Single and double changes in a nanobody modelled against a Caulobacter phosphopantetheine-binding protein

Target, a phosphopantetheine-binding protein from a Caulobacter species (possibly one domain of the protein): MSAQAMVKQDGGQDSVRRVLALVDAMLARKQRPAAAPDGDLREAGLSSLDTVNLMLAVEGEFDLFLPQDEMTPENFRSAEAIARLVERVA

Starting nanobody (VHH), numbered sequentially along the chain: QVQLQESGGGLVQAGGSLRLSCAASGRTFSIFAMGWFRQAPGKEREFVAAIDLDNGVTYDADSVKGRFAISRDNAKNTVYLQMNSLKPEDTAVYYCAARVLVEDDGEYSLKDYWGQGTQVTVSS

All structures and binding effects described here come from computation, not from measurement.

1. The double mutant D54S/N55T was predicted to bind more tightly than the starting design and became the baseline. Neither CDR2 position touched the target steadily, before or after. Elsewhere, binder Y59 came to rest against target D63, and an unfavorable approach of binder D62 to that same aspartate disappeared. Removing a negative charge may have suited this acidic part of the target, but the effects of the two changes could not be separated.

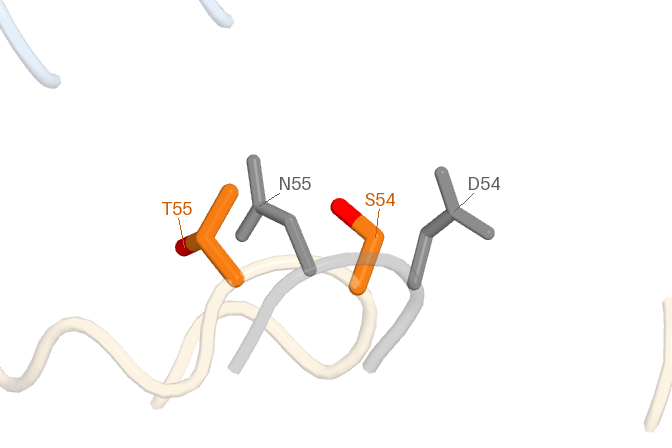
D54S and N55T, with old side chains in gray and new ones in orange; target residues, blue in the close-ups, are too distant to appear here. Each close-up shows one of several predicted models, with close polar atoms joined by dashes; a bond that most other predictions lack is treated as absent in the text.

2. With Y108E, predicted binding dropped sharply, and the baseline was kept. In CDR3, Y108 had lain against target S48 and L49 while its backbone hydrogen-bonded to S48. The mutant could not be placed on the target with confidence, so its contacts were unknown. A charged carboxylate was probably a poor substitute for an aromatic ring beside the nonpolar L49.

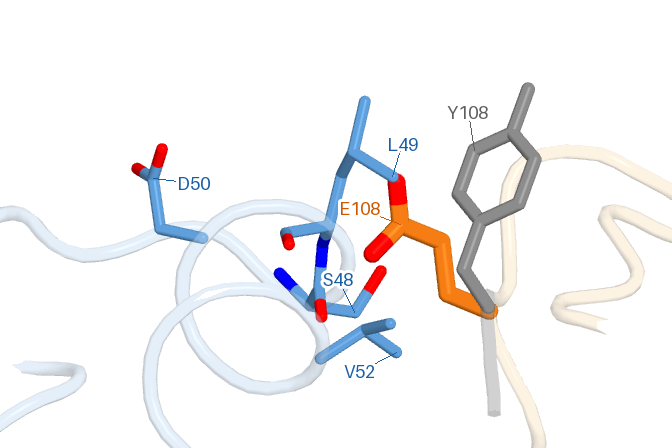
Y108E laid onto the baseline pose, with target S48, L49, D50 and V52.

3. D52N was classed as affinity-enhancing in the predictions and was carried forward. This CDR2 residue had no lasting target contact as either aspartate or asparagine, although binder A33 now met target F65. The change removed a negative charge with little alteration in shape, so the benefit may have come from reduced repulsion of the target's acidic residues or from a small adjustment of the loop.

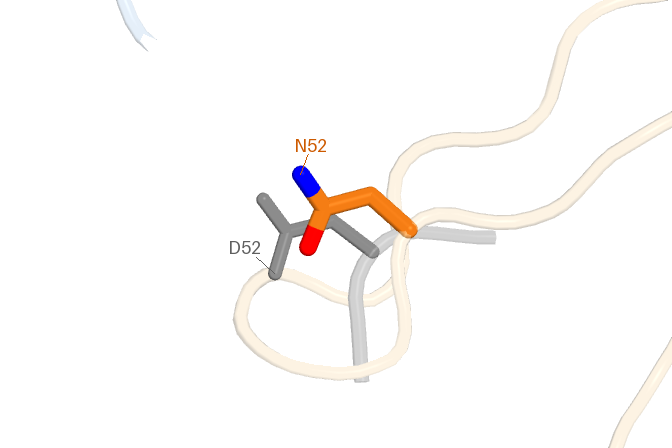
D52N, with no target residue near enough to be drawn.

4. When S109G was introduced into the baseline, modelled binding declined steeply, and the change was discarded. Serine and glycine alike only grazed target V52, and binder A33 lost its contact with target F65. These small differences did not explain so large an effect. Glycine allows more backbone freedom and may have loosened CDR3 between the contact residues Y108 and L110.

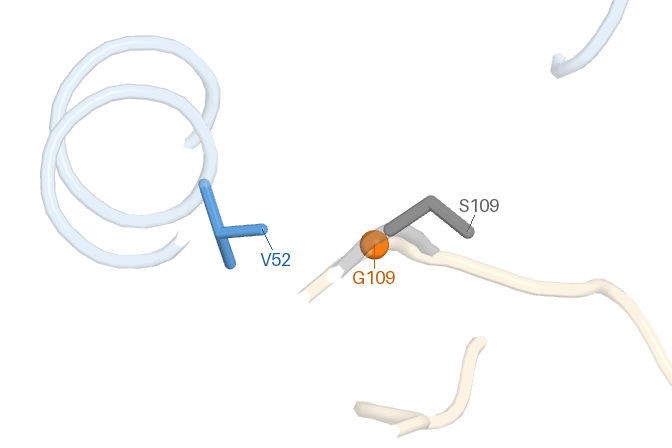
S109G beside target V52.

5. The L101M mutant was compared with the baseline, and its predicted binding was inferior, so leucine was retained. Both side chains reached from CDR3 to target L49 and V52, and the binder's A33 again parted from target F65. Since the partners of position 101 were unchanged, the compact, branched leucine may simply have fitted this hydrophobic helical surface better than the more flexible methionine.

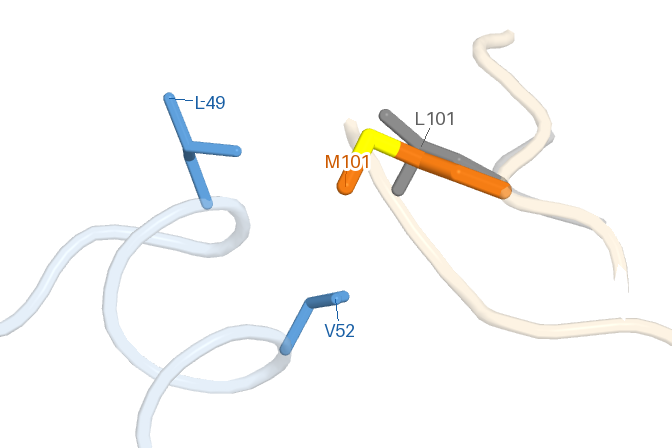
L101M with target L49 and V52.

6. K111H was predicted to bind more loosely than the baseline and was not kept. The CDR3 lysine had only brushed target Q68, whereas histidine formed a hydrogen bond to it; the contact between binder A33 and target F65 was absent. The new bond brought no net benefit, perhaps because an exposed hydrogen bond competes with water, or because a positive charge was useful near this acidic target.

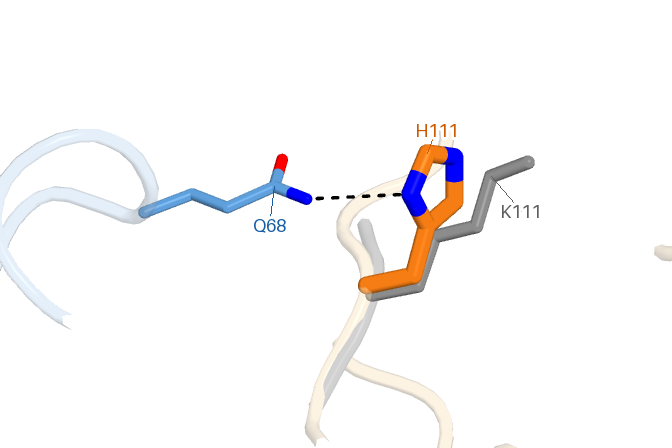
K111H beside target Q68.

7. Given L110I, computed binding fell greatly, and the baseline stood. The CDR3 leucine had nestled against target V52 and M71. Isoleucine kept both and also reached target Q68, while binder E107 gained a hydrogen bond to target S48 and binder A33 lost target F65. The contacts alone did not account for the decline. Moving the side-chain branch closer to the backbone may have spoiled a close fit or strained the loop.

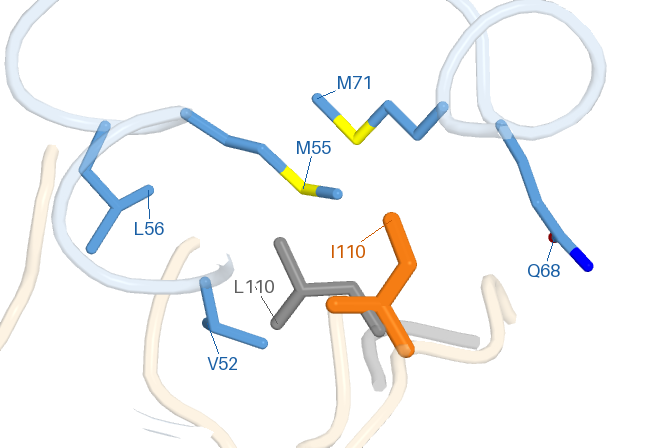
L110I among target V52, M55, L56, Q68 and M71.

8. The R99L/L101V mutant was classed as strongly affinity-lowering in the predictions and was set aside. In the baseline CDR3, R99 formed a salt bridge with target E59, hydrogen-bonded to the backbone of L66 and lay along F65 and M71, while binder L101 covered target L49 and V52. No reliable pose was obtained for the mutant. Leucine could supply neither polar interaction of the arginine, and valine had a shorter reach than leucine, but this mutant alone could not apportion the loss.

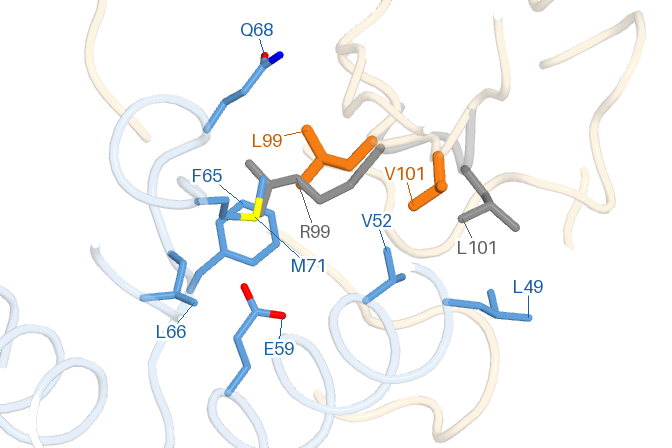
R99L and L101V laid onto the baseline pose, with target residues including L49, V52, E59, F65, L66 and M71.

9. When G106S was introduced, predicted binding declined markedly, so glycine was kept. Either residue at this CDR3 position made only glancing contact with target S48. However, binder L101 lost its packing against target L49, and binder Y108 lost its packing against target S48. Glycine may have permitted a backbone turn that held these neighbors in place and that serine adopted less readily.

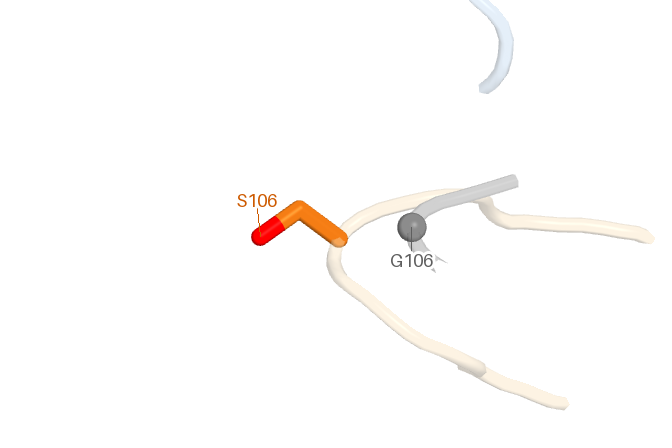
G106S, with no target residue close enough to be shown.

10. Set against the baseline, L110F was found to be far inferior in modelled binding and was not adopted. The leucine had been seated against target V52 and M71, but with phenylalanine the complex could not be modelled confidently. The rigid ring was plausibly too bulky for this site. Together with L110I, the result suggested that hydrophobicity was insufficient here and that the shape of leucine mattered.

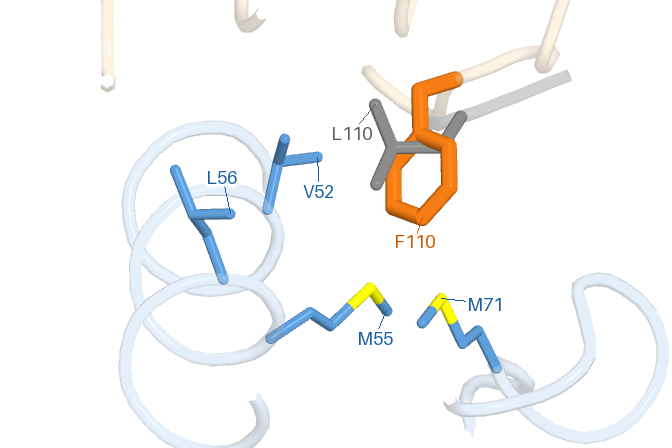
L110F with target V52, M55, L56 and M71.

11. F32A was predicted to bind more tightly and became the new baseline. The CDR1 phenylalanine had pressed against target L56, which alanine scarcely reached. Elsewhere, binder F47 gained contact with target L64, binder Y59 hydrogen-bonded to target E59, and the backbone of binder D60 hydrogen-bonded to target D63. Removing the ring may have let the framework and CDR2 settle closer to the target. Binder A33 lost target F65 here too, so that contact was apparently dispensable.

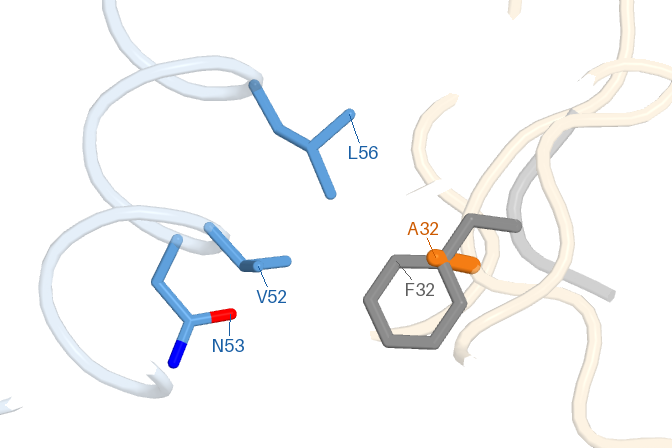
F32A near target V52, N53 and L56.

12. With Y59W and R99K together, predicted binding stayed level, and the baseline was unchanged. In CDR2, tryptophan remained against target E59, G60 and D63, but exchanged the tyrosine's hydrogen bond to E59 and packing against L64 for a hydrogen bond to the L64 backbone. Lysine preserved the arginine's salt bridge to target E59, its bond to the L66 backbone and its contacts with F65 and M71. Among other shifts, binder D112 bonded to the backbone of target Q68, while near target D63 binder D60 lost its hydrogen bond and binder D62 brought a like charge close. Both changes conserved much of the original chemistry, although opposing effects could have cancelled.

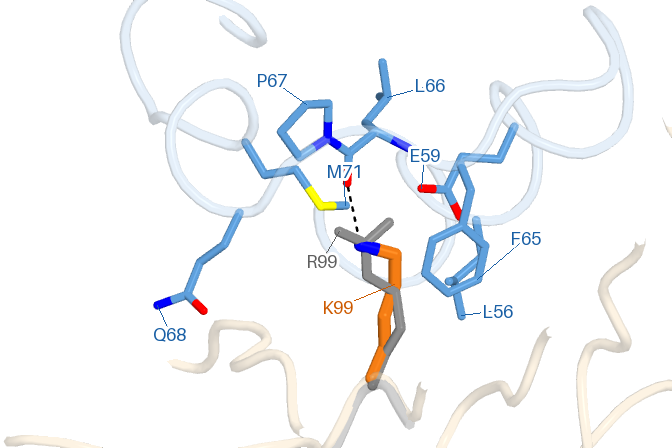
The R99K change, with target residues including E59, F65, L66 and M71.

13. Y108P was classed as severely affinity-lowering by the computation and was dropped. Proline still touched target S48 and L49, but the backbone hydrogen bond to S48 was gone. Binder L101 also left target V52, while binder R99 gained contact with target L56. Proline lacks a backbone NH and restricts the chain, so it probably disturbed the loop as well as removing the aromatic surface.

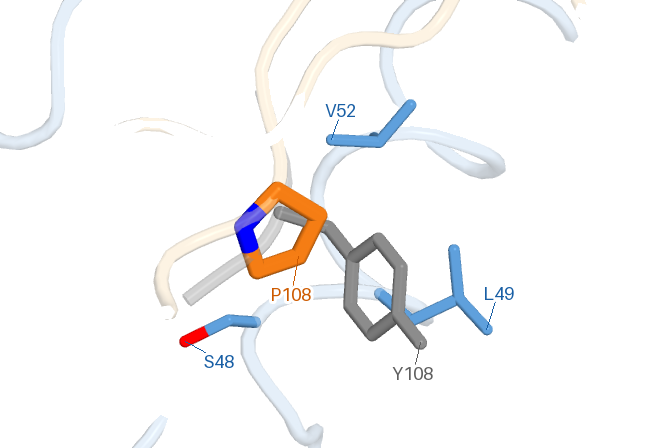
Y108P with target S48, L49 and V52.

14. When Y108L was introduced into the baseline, computed binding declined, and tyrosine was retained. Leucine kept the backbone hydrogen bond to target S48 and the packing against S48 and L49, which may explain why it cost less than glutamate or proline. Nevertheless, binder L101 lost target L49, and binder D60 lost its backbone bond to target D63. The flat tyrosine ring appeared to provide a fit that an aliphatic side chain only partly reproduced.

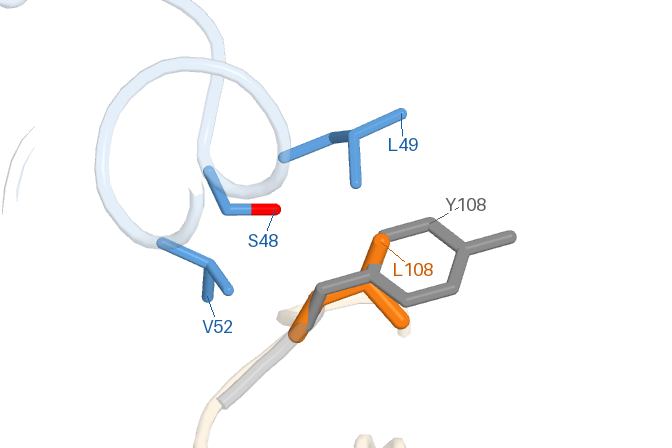
Y108L with target S48, L49 and V52.

15. The E107F mutant was indistinguishable from the baseline in predicted binding and was not carried forward. The CDR3 glutamate had formed a salt bridge with target R42, whereas phenylalanine leaned against target S48. Either the salt bridge contributed little, as is common for exposed ion pairs, or the new packing made up for it.

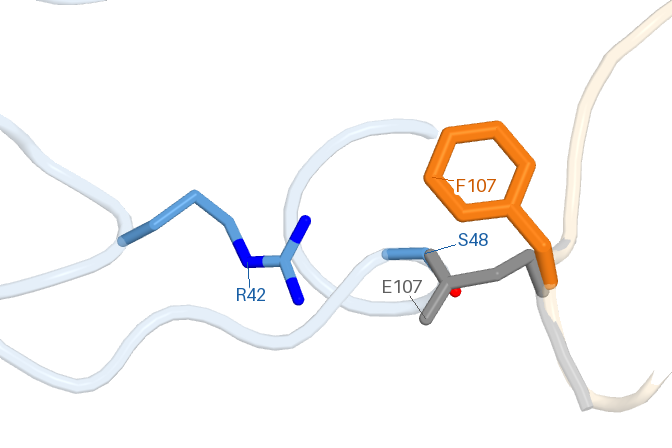
E107F with target R42 and S48.

16. Y108W was predicted to bind much more loosely, leaving the baseline in place. The pose shifted: tryptophan lost the backbone hydrogen bond to target S48 and the contact with L49, and lay instead against S48, T51, M55, M71, T72 and P73. Binder N52 bonded to target N53 and binder Y59 met target L56 and A57, but binder F47 and A50 both left target F65, and F47 also left L64. The larger ring probably did not fit the tyrosine's site, and its new contacts came at the expense of the framework's hold.

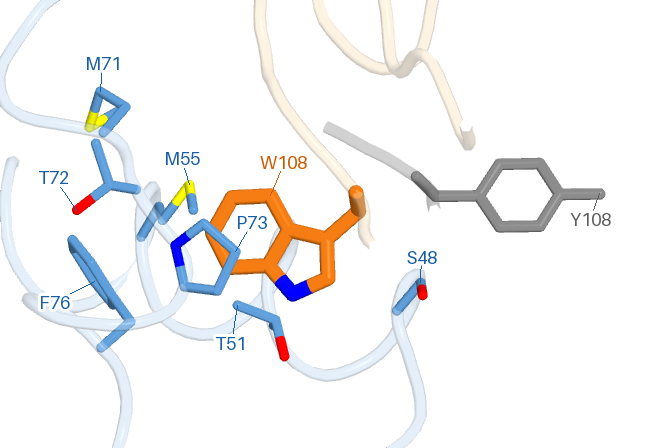
Y108W with the earlier binder laid onto the new pose, showing target residues including S48, T51, M55, M71, T72 and P73.

17. Given R99L alone, modelled binding dropped sharply, and the change was rejected. No dependable pose emerged, so this change was sufficient for a loss like that of mutant 8, and the effect of L101V remained unknown. Leucine could neither pair with target E59 nor donate a side-chain hydrogen bond to the L66 backbone. Lysine had done both in mutant 12, suggesting that the site required a long, positively charged side chain.

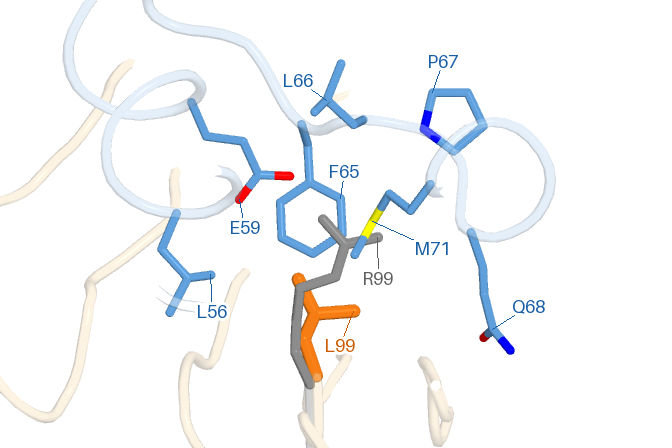
R99L laid onto the baseline pose, with target residues including E59, F65, L66 and M71.

18. A32P was classed as affinity-preserving in the predictions, and alanine was kept. Proline restored the packing against target L56 that alanine had largely given up, but binder A50 lost target F65 and binder D60 lost its backbone bond to target D63. These gains and losses may have balanced. The result was consistent with position 32 favoring a residue smaller than phenylalanine, whether or not it reached L56.

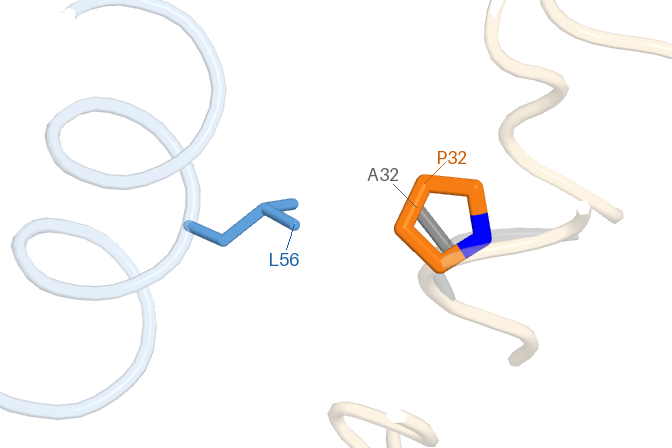
A32P beside target L56.

The best design was mutant 11, which carried F32A, D52N, D54S and N55T. Its interface was modelled with confidence, and it was predicted to bind far better than the starting nanobody.

Final sequence: QVQLQESGGGLVQAGGSLRLSCAASGRTFSIAAMGWFRQAPGKEREFVAAINLSTGVTYDADSVKGRFAISRDNAKNTVYLQMNSLKPEDTAVYYCAARVLVEDDGEYSLKDYWGQGTQVTVSS

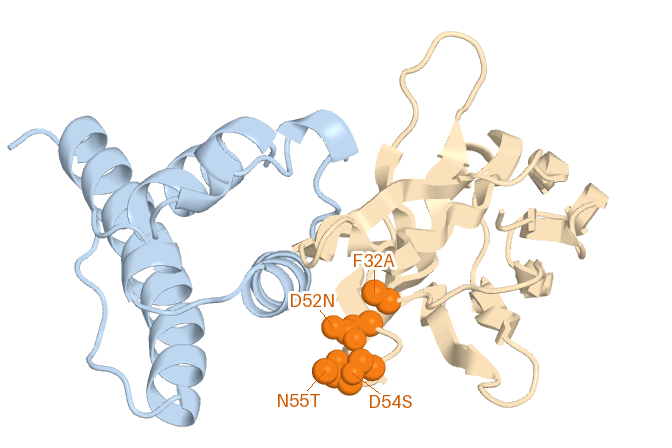
The final complex, with the target in pale blue, the binder in pale orange and the side chains that differ from the start as orange spheres.

Against this target, the predictions favored a CDR3 with closely matched side chains. Position 99 called for a long cation able to reach target E59 and the L66 backbone; arginine served, and lysine was tolerated alongside Y59W. Tyrosine was preferred at 108, against target S48 and L49, and leucine at both 101 and 110, on the hydrophobic surface formed by target L49, V52, L56 and M71. Binder G106, S109 and K111 were best left unchanged despite their slight contact, whereas position 107 accepted either glutamate or phenylalanine.

Outside CDR3, the favored pose placed binder F37, F47 and A50 around target F65, an aromatic residue at binder position 59 against target E59 to L64, and binder K65 in a salt bridge with target D63. Of these binder positions, only 59 was varied. The predicted gains came from a small residue at 32 and from neutral polar residues in CDR2 (N52, and S54 with T55), none of which made substantial contact itself. The predictions argued against a bulky ring at 32, acidic residues in that stretch of CDR2, loss of the charge at 99, and even conservative replacements at 101, 108 and 110.